# Edits to a minibinder against DNA topoisomerase III

The target is DNA topoisomerase III from Campylobacterales, possibly a single domain of it.

Target sequence: MQKLTNFKKNKGNEMAITCPNCKKGTLKKGEKMVYCSEYKPTKNGDKWTNEGSCDFRIMFDQSKIFGKNLTPADIKNIVDGGTIENGQKKLSLDLDNKDFFVKIEKEEDEDL

Starting minibinder sequence, the first parent sequence: NEEVDDPEFAILVRMFQRADNPKLRKKKERLLALIESGGGPTREVFDQIQDFIYDVALARAEEEEELQ

Modelled complex:
Amino acid sequence: MQKLTNFKKNKGNEMAITCPNCKKGTLKKGEKMVYCSEYKPTKNGDKWTNEGSCDFRIMFDQSKIFGKNLTPADIKNIVDGGTIENGQKKLSLDLDNKDFFVKIEKEEDEDL
Amino acid sequence: NEEVDDPEFAILVRMFQRADNPKLRKKKERLLALIESGGGPTREVFDQIQDFIYDVALARAEEEEELQ
């Protein structure tokens, strides 16, 4: 028998999305980035290391190159294979870009 | 090793520690000095660390295009 009230136990930091990089963890939503639950940041003296099995994270702030910030919905979109547009620029997932895990491309003319 | 209270900030600091480029050495040294004067990395420098990480990414991308 449930109590009179059951409050939400979900803090809203999970996105219910499987990490596309390791396919084991889930994505957590922070204030400034989305990161994989398998990332285990650890401070080792003056060194900051990852003791986890995955290094996946995407920063929301893409303003420097792409020209605007991403939302959690944008993250889900690119993880699902989609593309985010800003003017002539397109942003999509890039698992080979170990710095940011996204690629930003200019829209080409449709000559071809 | 220590458990961290702020995983997202720890991720950013690790990205900063790994970010290196000869063209940006002096900028990294100035930012390291600022962090040390404040007793270590804190959220106050989050935006500056993030900006530096992007500077390195841009420099690396530019170098890759030059090799094509």

The complexes here are computed models, and each effect on binding is likewise a computational call, based on how a structure prediction model scored the interface; nothing was measured.

## N1Q/E8D

This variant changes two binder residues near the N-terminus. Asn1, in the leading loop, only grazes the target. Glu8, on helix 1, packs against target residues Gly30 to Met33 and Tyr35, and its side chain hydrogen-bonds to the backbone of Glu31, Lys32 and Met33.

The predicted effect is close to neutral, and the parent sequence stays. Asp8 keeps the bonds to the backbone of Glu31 and Lys32 but loses the one to Met33, along with the packing on Lys32 and Tyr35. Gln1 has no steady contact. Aspartate carries the same charge on a shorter side chain, which probably explains the reduced reach.

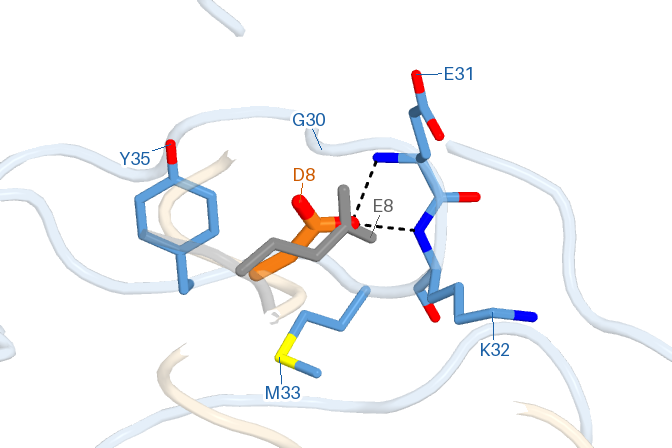
Close-up of E8D with target residues Gly30, Glu31, Lys32, Met33 and Tyr35; the old side chain is gray, the new one orange and the target blue. The close-ups each come from a single predicted structure, whose polar contacts are dashed; a bond that most other predictions lack is treated as absent in the text.

## A10S/Y54D

Binder Ala10, on helix 1, packs on target Pro41 and Trp48. Tyr54, on helix 3, packs on Met59, Lys64, Ile65 and Phe100, and hydrogen-bonds to Gln62 and to the backbone of Asp61.

The predicted effect is positive, and both edits are carried forward. Ser10 now hydrogen-bonds to Tyr39 and packs on it and Trp48, whereas Asp54 keeps only its packing on Lys64. The new hydroxyl may help at position 10, but so many contacts disappear at position 54 that the contacts alone don't explain the gain, and the two edits aren't separated.

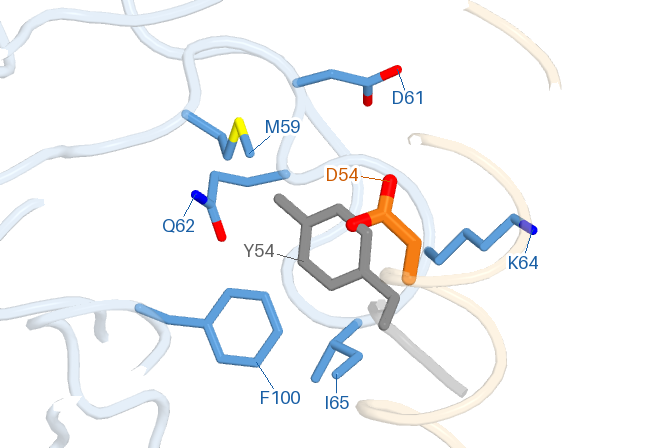
Close-up of Y54D with target residues Met59, Asp61, Gln62, Lys64, Ile65 and Phe100.

## L12K/L58Y

In the parent sequence, Leu12 on helix 1 packs between target Met33 and Met59, and Leu58 on helix 3 packs on Ile65.

The predicted effect is negative, so neither edit is kept. Lys12 holds on to Met59 but loses Met33, while Tyr58 still packs on Ile65. Elsewhere, binder Asp47 loses its salt bridge with Lys32. A likely contributor is the charged lysine, which suits a pair of greasy methionines less well than leucine does.

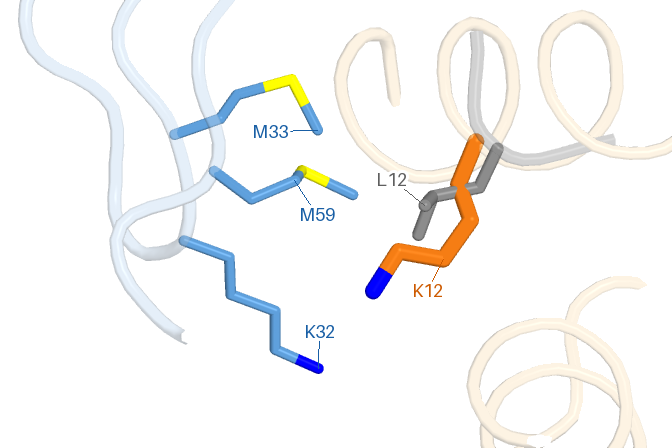
Close-up of L12K with target residues Lys32, Met33 and Met59.

## L12I/V13P/D51N/A61V

Four binder residues change here. Leu12 packs on target Met33 and Met59, and its neighbor Val13 packs on Trp48. Asp51, on helix 3, forms a salt bridge with Lys64 and also a hydrogen bond to it through its own backbone. Ala61 touches nothing steadily.

The predicted effect is negative, and the parent sequence stands. Ile12 keeps both methionines, Pro13 has almost no contact with Trp48, and Asn51 replaces the salt bridge with a hydrogen bond. Val61 remains without contact. Proline tends to disturb a helix from within, so V13P is a plausible source of the loss, though the variant doesn't isolate it.

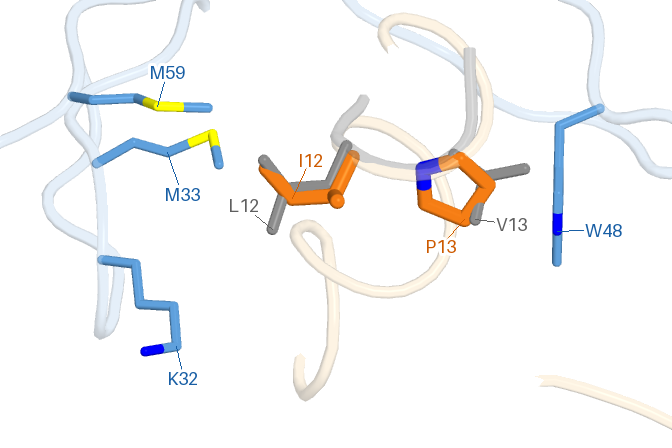
Close-up of L12I and V13P with target residues Lys32, Met33, Trp48 and Met59.

## R14S/D47N

Binder Arg14, on helix 1, packs on target Tyr39 and Trp48 and forms a salt bridge with Asp55. Asp47, on helix 3, forms a salt bridge with Lys32.

The predicted effect is negative; both edits are dropped. Ser14 hydrogen-bonds to Tyr39, and Asn47 hydrogen-bonds to Lys32, but both salt bridges are gone. Binder Gln17 picks up contacts with Trp48, while Ser10 loses its bond to Tyr39. The likely reason is that neutral side chains can't replace the paired charges.

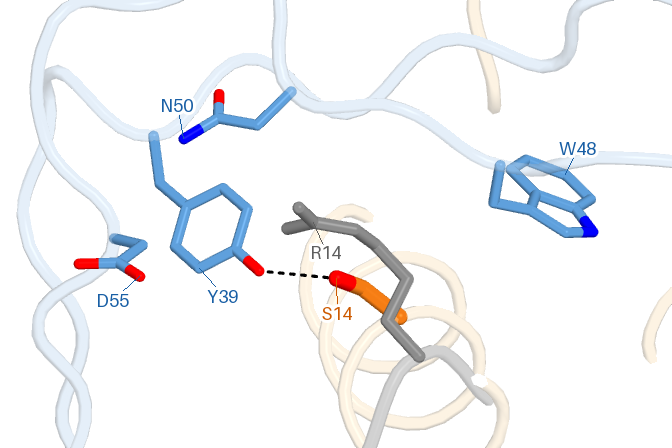
Close-up of R14S with target residues Tyr39, Trp48, Asn50 and Asp55.

## S10Q/F46L/D51E/L58V

Ser10 hydrogen-bonds to target Tyr39 and packs on it and Trp48. On helix 3, Phe46 packs on Lys32, Asp51 pairs with Lys64 through its charge and its backbone, and Leu58 packs on Ile65.

The predicted effect is about nil, and the parent sequence is retained. Gln10 trades Tyr39 for Pro41 while keeping Trp48; Leu46 hardly reaches Lys32; Glu51 keeps the salt bridge but not the backbone bond; Val58 still packs on Ile65. Binder Gln17 gains contacts with Lys47 and Trp48, yet Arg14 loses its salt bridge with Asp55. These gains and losses may roughly cancel.

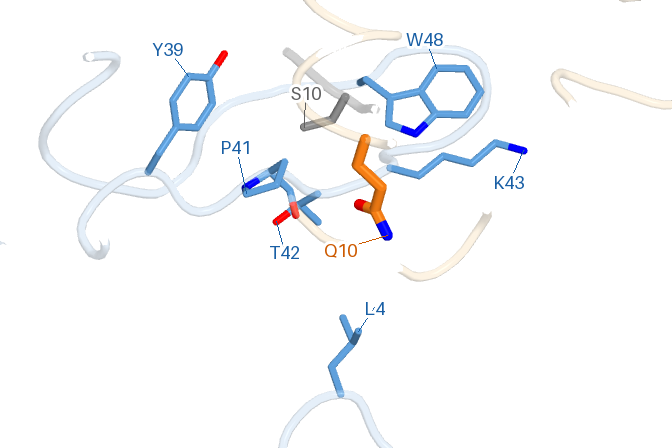
Close-up of S10Q with target residues Leu4, Tyr39, Pro41, Thr42, Lys43 and Trp48.

## D6P/P7A

Both edits lie at the start of binder helix 1. Asp6 has no steady contact, and Pro7 packs on target Tyr35 and Tyr39.

The predicted effect is positive, and this variant becomes the parent sequence. Ala7 keeps both tyrosines, and Pro6 touches nothing. Nearby, binder Asp5 gains a hydrogen bond to Tyr35, and Gln50 on helix 3 now packs on Lys32. Proline is well tolerated in the first turn of a helix, so the swap may steady this end, but the model doesn't show that directly.

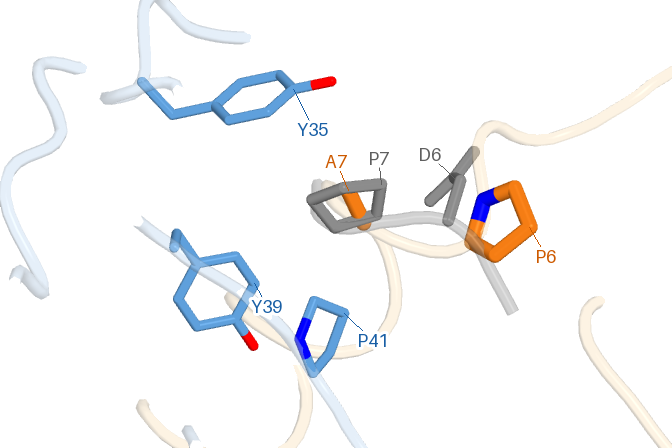
Close-up of P7A and D6P with target residues Tyr35, Tyr39 and Pro41.

## E8Y/R18N

Glu8 packs on target Gly30, Glu31, Met33 and Tyr35 and hydrogen-bonds to the backbone of Glu31, Lys32 and Met33, although its charge also sits close to that of Glu31. Arg18, further along helix 1, forms a salt bridge with Asp99.

The predicted effect is strongly negative, and neither edit is kept. The model no longer places the binder with confidence, so there are no new contacts to read. Tyrosine lacks the carboxylate that meets the target backbone, and asparagine lacks the charge that pairs with Asp99; either loss could matter.

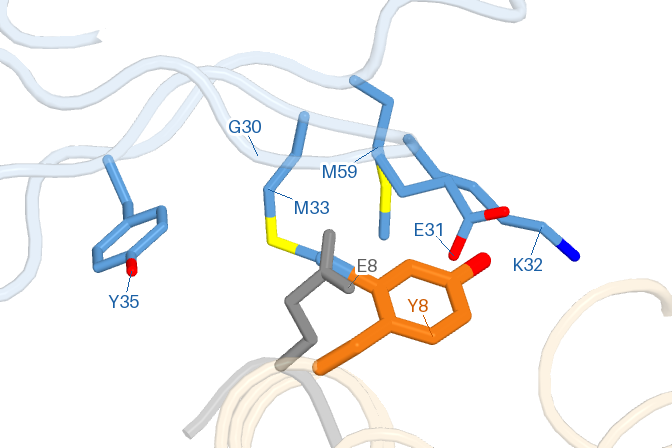
Close-up of E8Y with target residues Gly30, Glu31, Lys32, Met33, Tyr35 and Met59.

## E8D/R43Y

E8D returns, now beside a change on helix 3. Glu8 has the contacts just described, while binder Arg43 forms a salt bridge with target Glu31 and lies near the like charge of Lys32.

The predicted effect is negative, leaving the parent sequence in place. Asp8 again loses Tyr35 and the bond to the backbone of Met33. Tyr43 packs on Glu31 and Lys32 and hydrogen-bonds to Glu31, but without a charge. Since E8D was close to neutral in its earlier pairing, the lost salt bridge at 43 is a reasonable suspect, though not an isolated one.

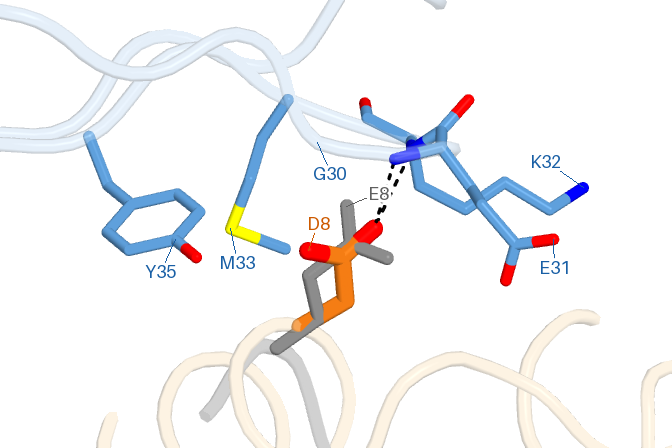
Close-up of E8D with target residues Gly30, Glu31, Lys32, Met33 and Tyr35.

## S10A/D54Y

This variant restores the starting residues at two positions. Ser10 hydrogen-bonds to target Tyr39 and packs on Trp48. Asp54 packs on Lys64 but lies near the like charge of Asp61.

Little changes in the prediction, and the parent sequence stays. Ala10 packs on Pro41 and Trp48, and Tyr54 regains Ile65, Phe100 and a hydrogen bond to Gln62. The whole pose shifts, however, and binder Asp5 and Ala7 lose their contacts with Tyr35 and Tyr39. The added contacts at 54 may be offset by those losses.

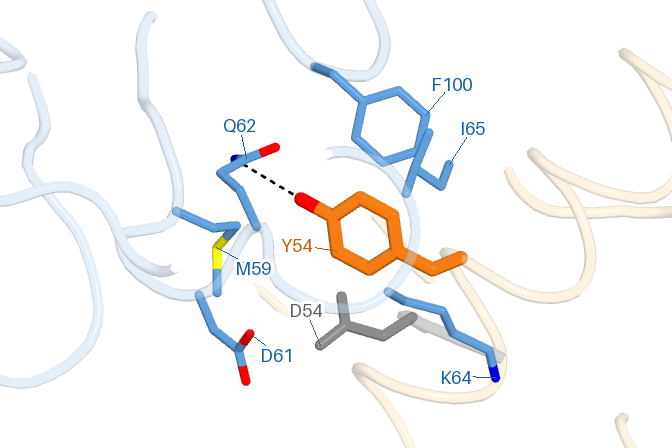
Close-up of D54Y with target residues Met59, Asp61, Gln62, Lys64, Ile65 and Phe100.

## D5P/M15Q/D51N/Q68Y

Asp5 hydrogen-bonds to target Tyr35. Met15, on helix 1, packs on Arg57, Met59, Asp99 and Phe100. Asp51 holds Lys64 through a salt bridge and a backbone bond, and Gln68, at the C-terminus, is free.

The predicted effect is strongly negative, and all four edits are discarded. Pro5 makes only slight contact with Glu31. Gln15 hydrogen-bonds to Arg57 and to the backbone of Asp99, but no longer packs on Met59 or Phe100. Asn51 keeps its hydrogen bonds without the charge, and Tyr68 stays free. Swapping a greasy side chain for a polar one at 15 probably contributes, but the pose also shifts and the edits can't be separated.

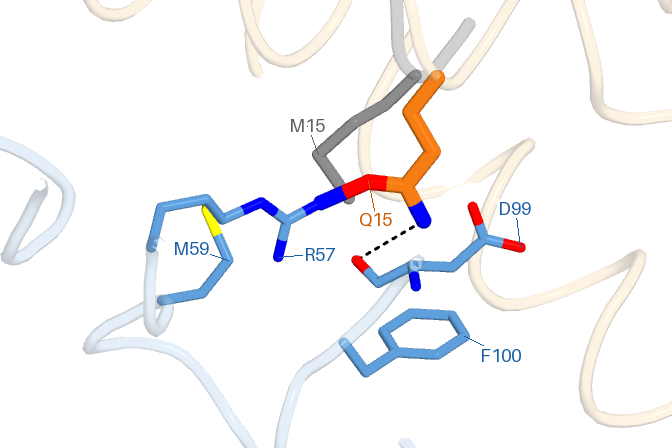
Close-up of M15Q with target residues Arg57, Met59, Asp99 and Phe100.

## F9Y/V13Y/K26R/I53V

Binder Phe9 has no steady contact, and Val13, one helical turn later, packs on target Trp48. Lys26, on helix 2, faces away from the target, while Ile53 on helix 3 packs on Phe100.

The predicted effect is positive, and all four edits enter the parent sequence. Tyr9 and Tyr13 both pack on Trp48, Val53 stays on Phe100, and Arg26 remains without contact. The likeliest reason is the added aromatic surface against the tryptophan, though no variant tests the tyrosines alone.

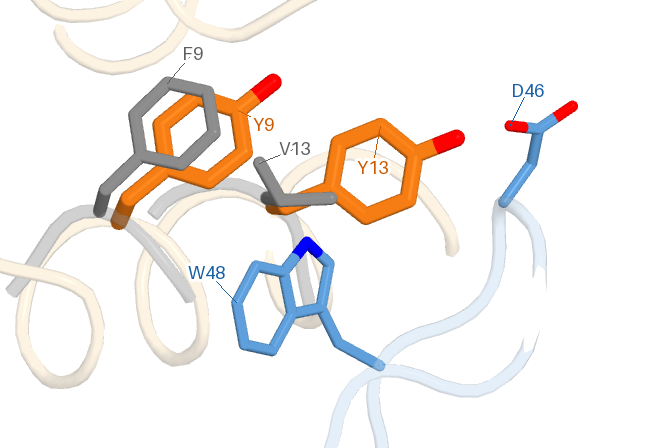
Close-up of V13Y and F9Y with target residues Asp46 and Trp48.

## E8I/L58H

Glu8 still packs on target Gly30, Glu31, Met33 and Tyr35 and hydrogen-bonds to the backbone of Glu31 and Lys32. Leu58 packs on Ile65.

The predicted effect is strongly negative, and the parent sequence is unchanged. Confidence in the binder's placement collapses, so the new contacts can't be read. Isoleucine can't form the hydrogen bonds that glutamate makes, and histidine is a more polar partner for Ile65; the first loss looks larger, but that is an inference.

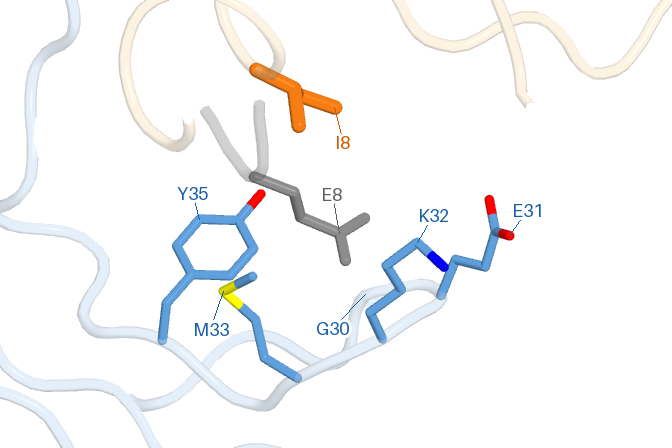
Close-up of E8I, laid onto the earlier design's pose, with target residues Gly30, Glu31, Lys32, Met33 and Tyr35.

## N1G/K23R

Asn1, in the N-terminal loop, and Lys23, in the loop after helix 1, both lack steady contacts with the target.

The prediction barely moves, and neither edit is adopted. Gly1 and Arg23 don't touch the target either, which fits the flat result.

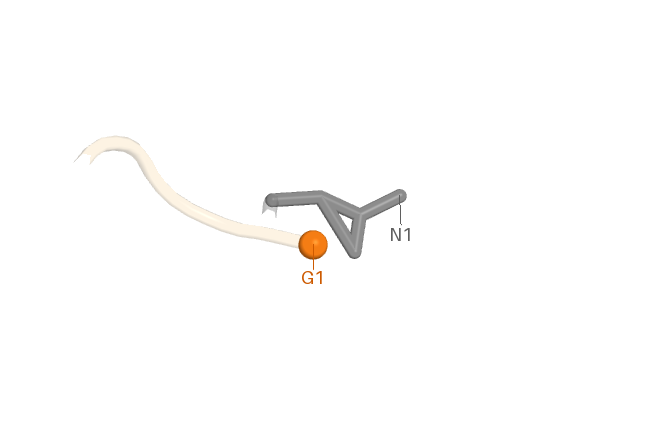
Close-up of N1G, with no target residue near enough to be drawn.

## R14F/R18Y/Q50W/D54E

Arg14 packs on target Trp48 and pairs with Asp55, and Arg18 pairs with Asp99. On helix 3, Gln50 packs on and hydrogen-bonds to Lys32, and Asp54 packs on Lys64.

The predicted effect is strongly negative, and the parent sequence remains. Phe14 spreads over Tyr39, Pro41, Trp48, Thr49 and Asn50, Tyr18 has only a faint contact with Trp48, Trp50 moves to Met59, and Glu54 stays on Lys64. More packing at 14 doesn't rescue the variant, plausibly because two salt bridges are lost.

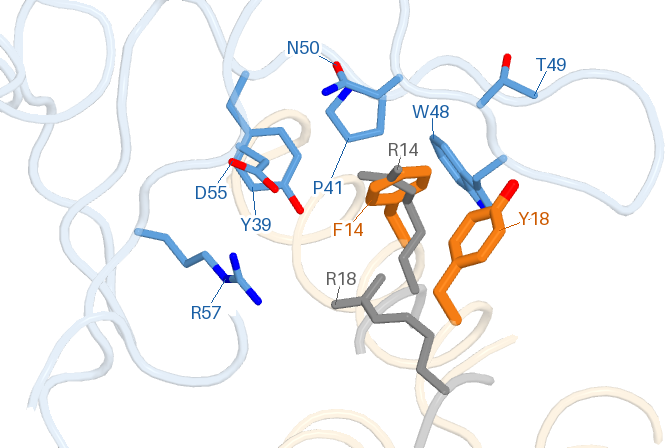
Close-up of R14F and R18Y with target residues Tyr39, Pro41, Trp48, Thr49, Asn50, Asp55 and Arg57.

## L31I/Q50I

Leu31, on helix 2, has no steady target contact. Gln50 packs on target Lys32 and hydrogen-bonds to it.

The predicted effect is negative, and both edits are dropped. Ile50 still packs on Lys32 but can't hydrogen-bond to it, and binder Asp47 loses its salt bridge with the same lysine. Ile31 stays clear of the target. A greasy side chain seems a poor match for this charged spot.

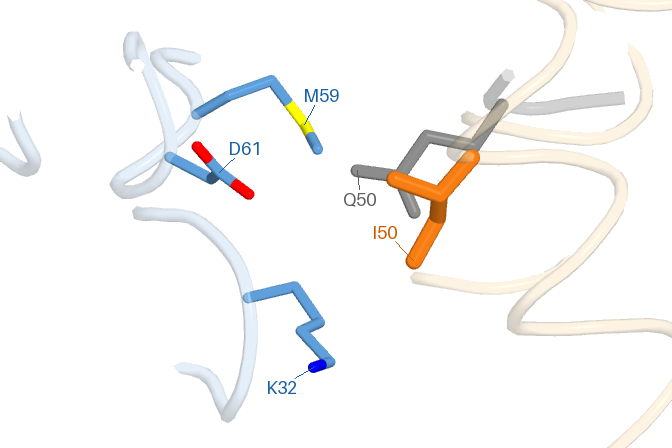
Close-up of Q50I with target residues Lys32, Met59 and Asp61.

## E36R/Q50I

The same edit at Gln50 appears with a different partner, Glu36, another helix 2 residue without steady target contact.

Again the predicted effect is negative, and the parent sequence holds. Ile50 packs on Lys32 and now Met59, Arg36 touches nothing, and the salt bridge between Asp47 and Lys32 is lost once more. With two different partners giving the same result, Q50I is the likelier cause.

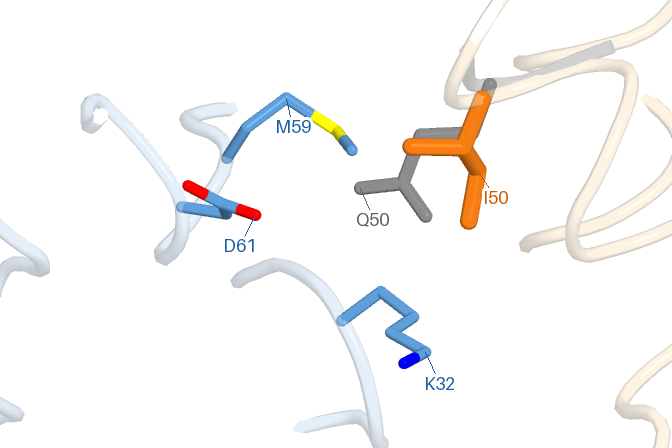
Close-up of Q50I with target residues Lys32, Met59 and Asp61.

## The final design

The best design overall is the F9Y/V13Y/K26R/I53V variant, which also carries A10S/Y54D and D6P/P7A. It is predicted to be far better than the starting sequence.

Final sequence: NEEVDPAEYSILYRMFQRADNPKLRRKKERLLALIESGGGPTREVFDQIQDFVDDVALARAEEEEELQ

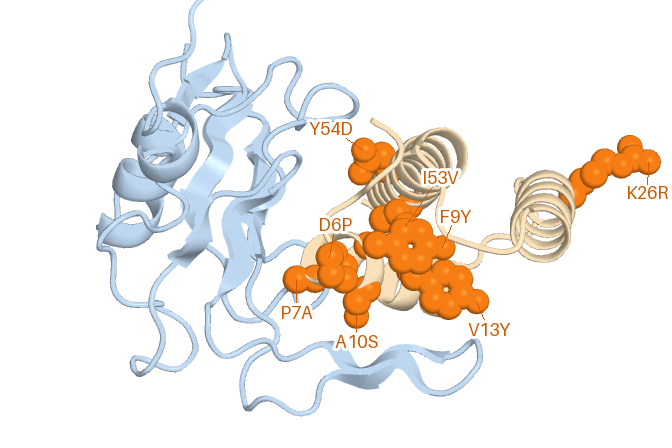
The whole final complex, with the target pale blue, the binder pale orange and the side chains that differ from the start shown as orange spheres.

## What this target wants from a binder

The predictions favor a helix 1 that combines three kinds of side chain. Position 8 wants a carboxylate to meet the target backbone at Glu31 and Lys32: glutamate is the safest choice, aspartate gives neutral or negative results, and the variants with tyrosine or isoleucine fare very badly. Positions 9 and 13 appear to suit tyrosine against Trp48, and proline at 13 is best avoided. Positions 12 and 15 carry greasy side chains against Met33, Met59 and Phe100, where the variants with lysine at 12 or glutamine at 15 do poorly.

Charge matters around this core. Arginine at 14 and 18 pairs with Asp55 and Asp99, and every variant that replaces either one is predicted to be worse. On helix 3, Arg43 pairs with Glu31, Asp47 with Lys32 and Asp51 with Lys64. Glutamate is tolerated at 51, while the neutral replacements at all three positions occur only in losing variants. Position 50 favors a polar glutamine beside Lys32 over isoleucine.

Other positions are more forgiving. Serine or alanine at 10, and aspartate or tyrosine at 54, give similar predictions when swapped together. Most of these edits were tested in groups, so apart from Q50I, the blame or credit for any single one remains tentative.